Engineer: The starting design is a 67-residue minibinder against a thiol-disulfide isomerase/thioredoxin.

Target: MKYLLSALFVVITLSSFAQTQYEVIEKSGRRILKGIINRDLLANDTTFKWFRQQQEGYKPDTEIVSNIKSKAAEVQYLVFGGTWCGDTRFLLPKFYSLLDAAGVNEDRVSLVAVDYSKKTIGNLSEAFNIQRVPTFIVLKDGKEVGRVVEYGTTGQWDKEISEIVSGKK

Binder: MSEEIKEIMKKMVKVKNKTEFLILLAELLDEANKEDEEIAEKLYKLIRKYGGGRKYIKEYAEEVLNQ

How does it sit?

Analyst: Its second helix lays Leu22, Ile23, Leu25 and Ala26 across a hydrophobic target patch that includes Ile36, Ile121, Leu124 and Phe128. Its third helix adds Tyr44, Ile47 and Arg48, against target residues 123 to 128. All structures and binding effects here are computed predictions, not experimental findings.

Engineer: How would you classify Ala26 to Gly?

Analyst: As strongly affinity-reducing, by prediction. Alanine packs against the target's Ile121 and Leu124, while glycine only grazes Gly122 and Leu124. Losing the methyl probably leaves a gap and loosens the helix.

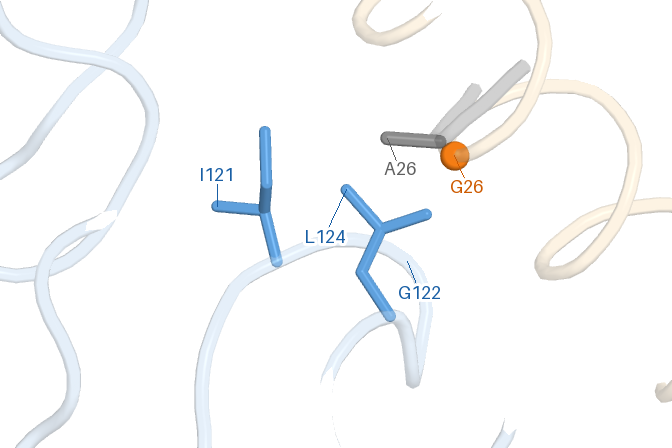
Ala26 to Gly near the target's Ile121, Gly122 and Leu124, with the old side chain gray, the new residue orange and the target blue. Only one of the repeated predictions is pictured each time, with dashes for its possible hydrogen bonds; a bond that most other predictions lack is treated as absent in the text.

Engineer: What affinity change is expected from Glu20 to Ser with Asn33 to Gln?

Analyst: None to speak of is predicted. Either residue at 20 just brushes the target's Gln19. Gln33 reaches a hydrogen bond with the target's Asn123, but the pair isn't kept.

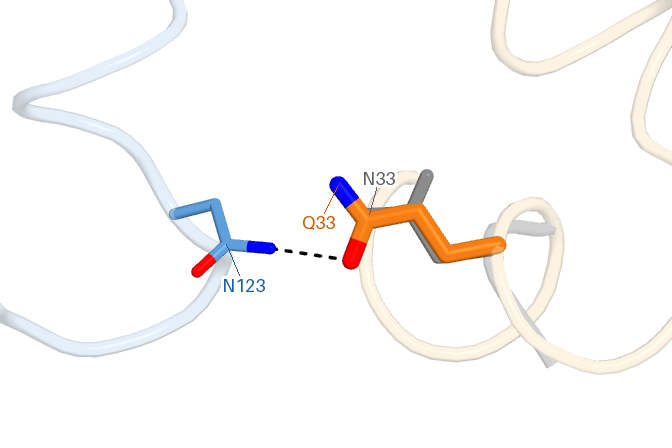
Asn33 to Gln beside the target's Asn123.

Engineer: Does Tyr44 to Ser bind more tightly than the parent sequence?

Analyst: No, predicted binding is weaker. Tyrosine hydrogen-bonds to the target's Asn123 and rests on Ala127. Serine also has a hydroxyl, but seems too short to reach either.

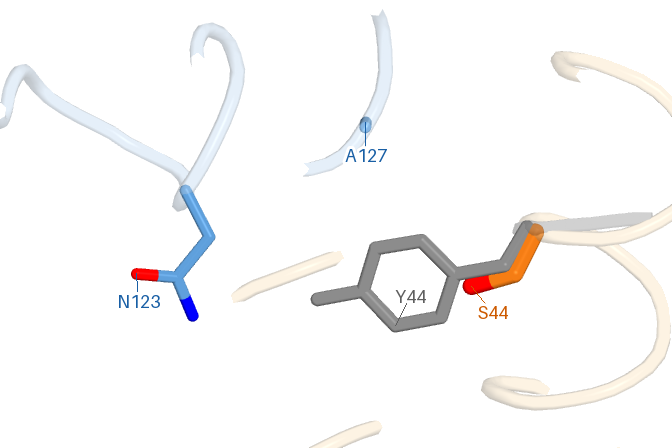
Tyr44 to Ser with the target's Asn123 and Ala127.

Engineer: Should Thr19 to Arg with Tyr50 to Phe increase affinity?

Analyst: No, a decrease is expected. Arg19 trades threonine's contacts with the target's Gln19 and Ser110 for hydrogen bonds to the backbone of Glu106 and Val109. Phe50 gains a backbone bond with the target's Glu144, but binder Tyr44 loses its bond to Asn123. Neither change can be blamed alone.

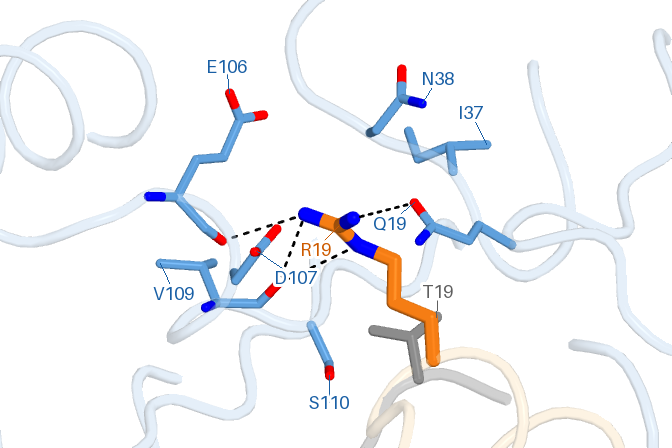
Thr19 to Arg near the target's Gln19, Glu106, Val109 and Ser110.

Engineer: Where do you place Asp30 to Glu with Ile47 to Pro?

Analyst: Predicted affinity drops sharply. Glu30 keeps the hydrogen bond to the target's Gly122 backbone, and Pro47 still meets Ala127 and Phe128. Proline may distort the third helix, though this pair doesn't isolate it.

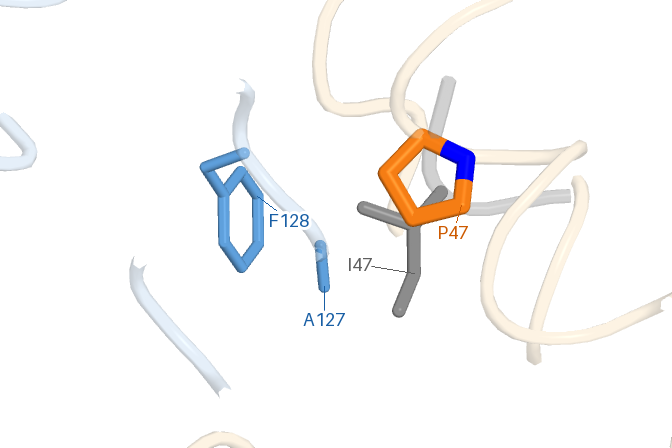
Ile47 to Pro against the target's Ala127 and Phe128.

Engineer: What is expected from Leu22 to Gly with Ala26 to Val?

Analyst: A large predicted decrease, with no reliable placement on the target. The pair removes a leucine spanning the target's Ile36, Leu124 and Phe128 and adds bulk one turn away. Either could matter.

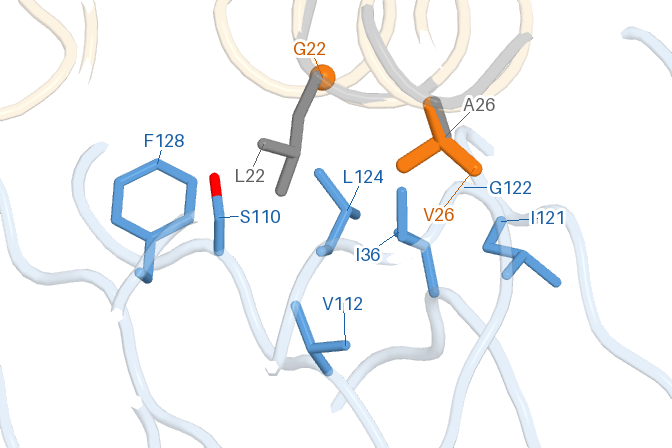
Leu22 to Gly and Ala26 to Val, overlaid on the earlier pose, near the target's Ile36, Ile121, Leu124 and Phe128.

Engineer: Does Asn17 to Ser with Asp30 to Gln bind more tightly?

Analyst: No, modelled binding is much weaker. Ser17, in a loop, gains a hydrogen bond to the target's Gln19. However, Gln30 loses the bond to the target's Gly122, and binder Leu29 stops packing there, which may outweigh the gain.

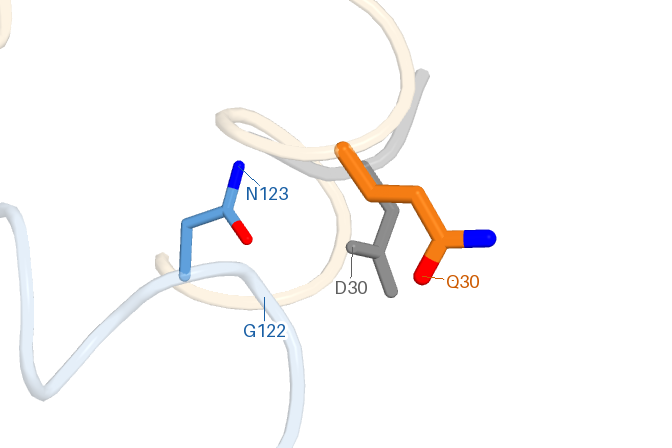
Asp30 to Gln by the target's Gly122 and Asn123.

Engineer: Is Asn33 to Asp expected to raise affinity?

Analyst: No, essentially no change is expected. Both residues only skim the target's Asn123, so this edge position seems indifferent to the charge.

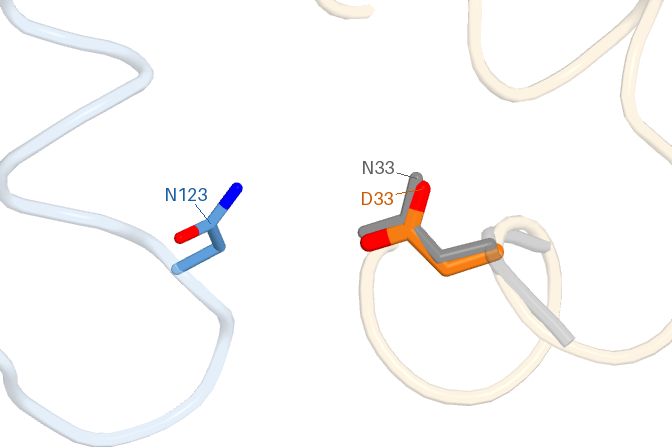
Asn33 to Asp next to the target's Asn123.

Engineer: How does Ala26 to Val classify on its own?

Analyst: As heavily affinity-reducing in the prediction. Valine keeps alanine's partners and adds the target's Gly122, but binder Leu29 loses that contact. The branched side chain probably crowds a snug site, and it suits helices less well.

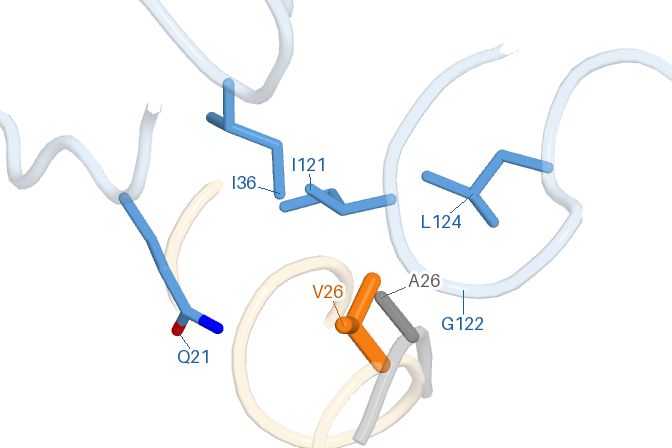
Ala26 to Val among the target's Ile121, Gly122 and Leu124.

Engineer: What is the expected effect of Ala26 to Asp with Arg54 to Leu?

Analyst: A steep predicted decrease. Asp26 hydrogen-bonds to the target backbone from Gly122 to Leu124, and Leu54, in the fourth helix, bonds backbone to backbone with Gly142. Yet binder Leu22 leaves the target's Ile36 and Leu124, so the new bonds may come at the expense of hydrophobic packing.

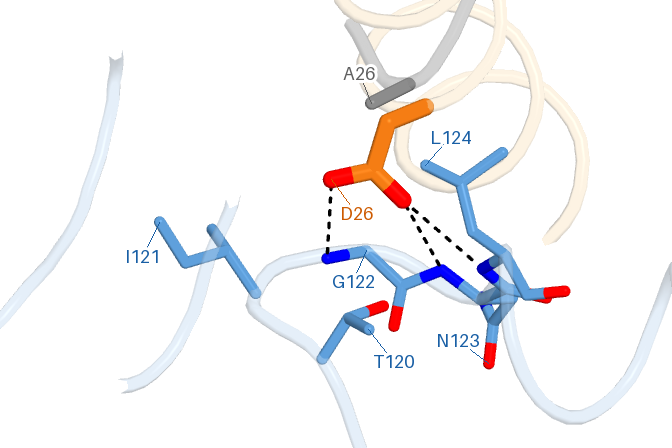
Ala26 to Asp alongside the target's Gly122, Asn123 and Leu124.

Engineer: Does Ala26 to Arg beat the parent sequence?

Analyst: No, predicted binding is far weaker, and the pose is uncertain. A long, charged side chain presumably cannot fit where a methyl meets the target's Ile121 and Leu124.

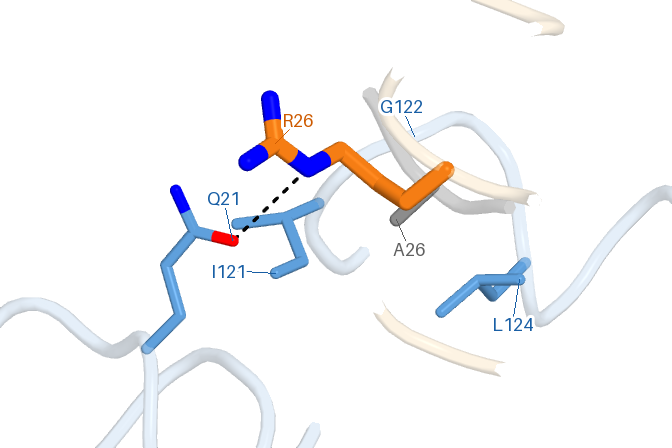
Ala26 to Arg near the target's Ile121, Gly122 and Leu124.

Engineer: Should Leu22 to Gln increase affinity?

Analyst: No, a large decrease is expected, with no dependable binding arrangement. Glutamine is near leucine's size, but its polar amide is probably a poor match for the target's Ile36, Leu124 and Phe128.

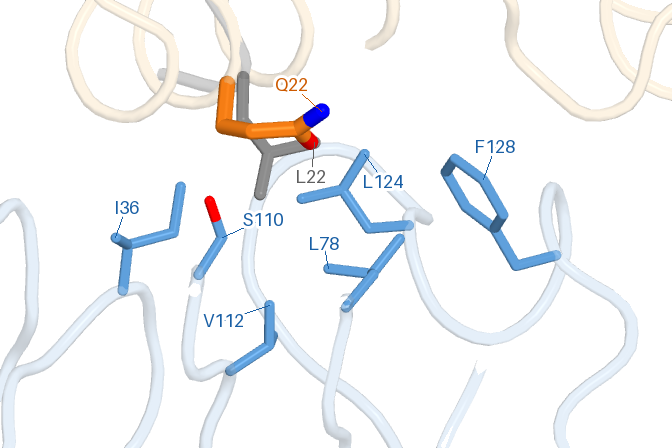
Leu22 to Gln, superimposed on the earlier pose, with the target's Ile36, Leu124 and Phe128.

Engineer: Which class fits Leu29 to Met with Ile47 to Phe?

Analyst: Strongly affinity-reducing, as modelled. Both keep their target partners, Gly122 for Met29 and Ala127 and Phe128 for Phe47. Binder Thr19 and Arg48 each lose a contact, but that hardly explains so large a drop.

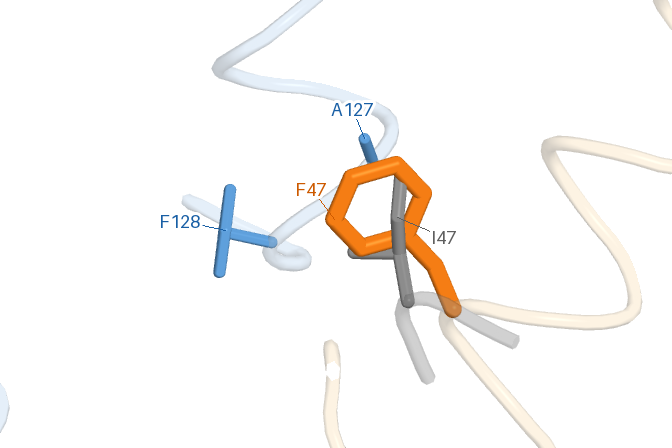
Ile47 to Phe against the target's Ala127 and Phe128.

Engineer: What change in affinity should Ala26 to Tyr bring?

Analyst: A large predicted decrease, without a trustworthy pose. The ring likely needs far more room than the target's Ile121 and Leu124 leave.

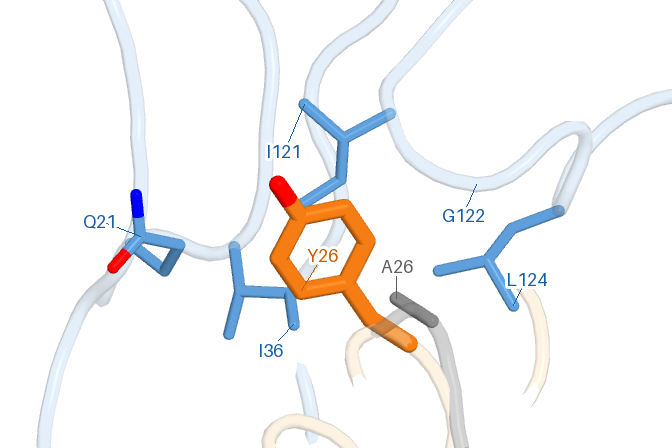
Ala26 to Tyr near the target's Ile121, Gly122 and Leu124.

Engineer: Does Glu27 to Gln bind more tightly?

Analyst: Yes, it is predicted to. Glu27, on the second helix, has no lasting target contact, whereas Gln27 hydrogen-bonds to the target's Gln21. An amide can both donate and accept, which may suit that partner. This variant becomes the parent sequence.

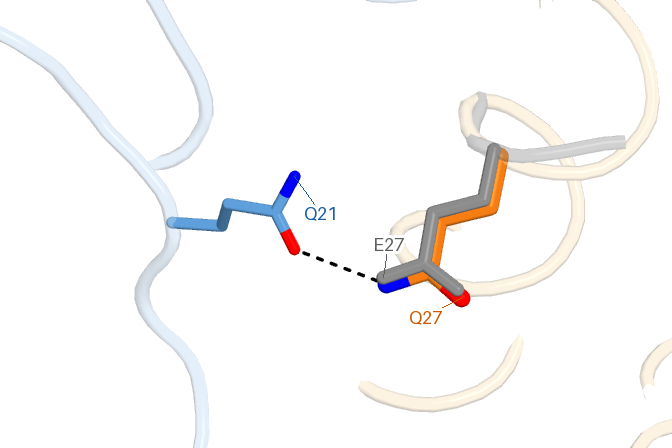
Glu27 to Gln beside the target's Gln21.

Engineer: Is Leu25 to Phe with Leu29 to Arg expected to improve on that?

Analyst: No, a large decrease is expected, and the binder finds no convincing position. The leucines lie against the target's Leu124 and Gly122 respectively. Added bulk, added charge or both may spoil that fit.

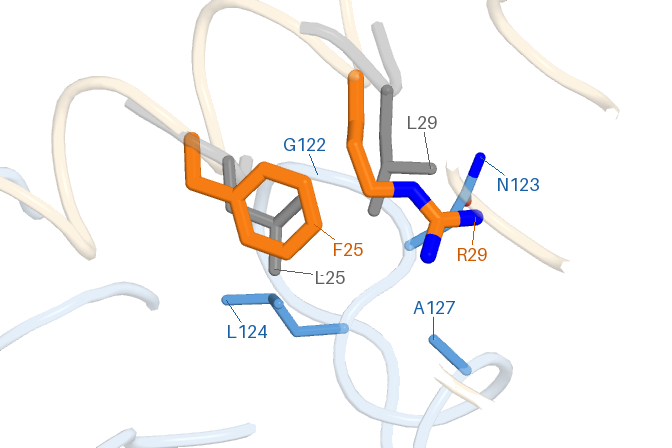
Leu25 to Phe and Leu29 to Arg near the target's Gly122, Asn123, Leu124 and Ala127.

Engineer: How would you classify Leu29 to Glu with Asp30 to Asn?

Analyst: As sharply affinity-reducing, by prediction. Glu29 shifts from the target's Gly122 to bond with the Asn123 backbone, and Asn30 loses its bond to Gly122. Binder Leu22 and Tyr44 also shed contacts, suggesting a wider disturbance.

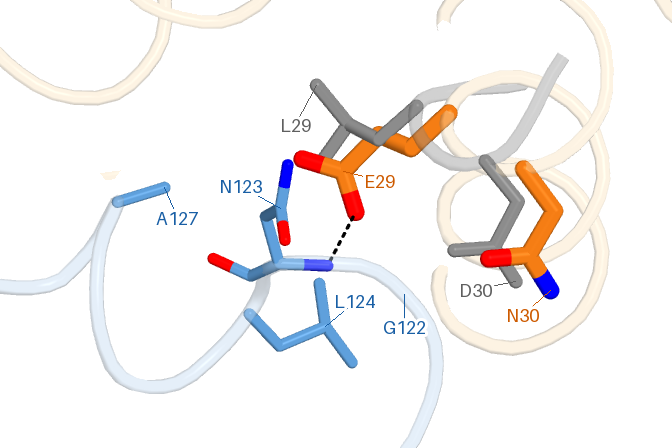
Leu29 to Glu and Asp30 to Asn by the target's Gly122, Asn123 and Leu124.

Engineer: What is expected from Lys18 to Tyr with Asp30 to Glu?

Analyst: A predicted increase, so both changes are kept. Lys18, early in the second helix, packs only against the target's Gln76, while tyrosine's broad ring also covers Ser110 and Leu139. Glu30 retains the bond to the target's Gly122 and adds packing there. Either or both may supply the gain.

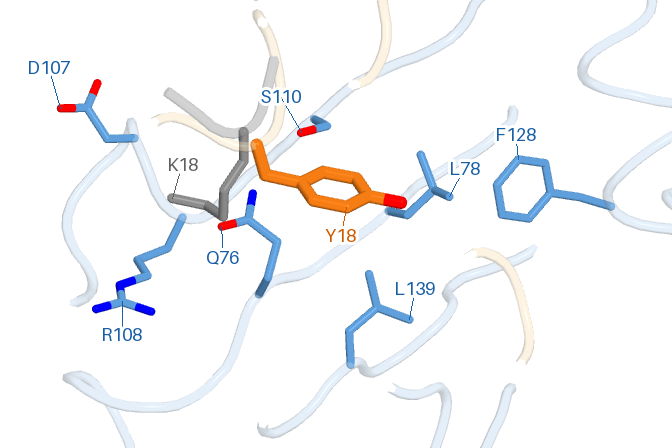
Lys18 to Tyr against the target's Gln76, Ser110 and Leu139.

Engineer: Which design comes out best overall?

Analyst: The one carrying Lys18 to Tyr, Glu27 to Gln and Asp30 to Glu. Its predicted binding improves on the start, and its interface is modelled with confidence.

Sequence: MSEEIKEIMKKMVKVKNYTEFLILLAQLLEEANKEDEEIAEKLYKLIRKYGGGRKYIKEYAEEVLNQ

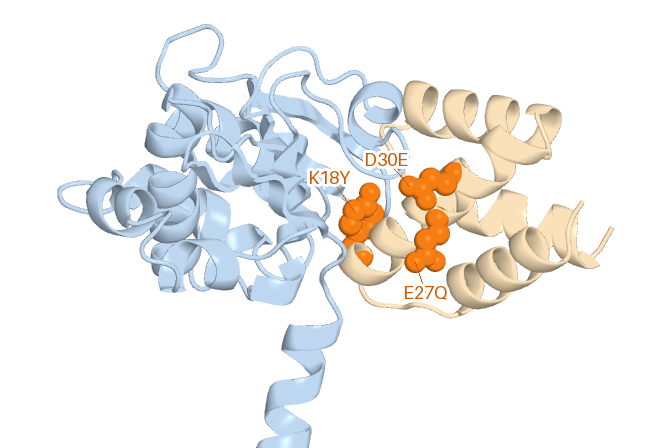
The final complex, with the target pale blue, the binder pale orange and the changed side chains as orange spheres.

Engineer: So what does this target want from a binder?

Analyst: The predictions favor a closely fitted hydrophobic center: binder Leu22 against the target's Ile36, Leu124 and Phe128, and Ala26 against Ile121 and Leu124, where both smaller and larger residues fare badly. Binder Leu25, Leu29 and Ile47 look worth keeping, though they change only in pairs.

Around that center, they favor Tyr44 reaching the target's Asn123 and Gln27 bonding to its Gln21. Paired changes also support binder Tyr18 over the target's Gln76, Ser110 and Leu139, Thr19 by Ser110, and an acidic residue at 30 for the Gly122 backbone. Binder positions 20 and 33 appear tolerant.

The predictions argue against polarity at 22, anything but alanine at 26, a short side chain at 44, and new hydrogen bonds that cost central packing.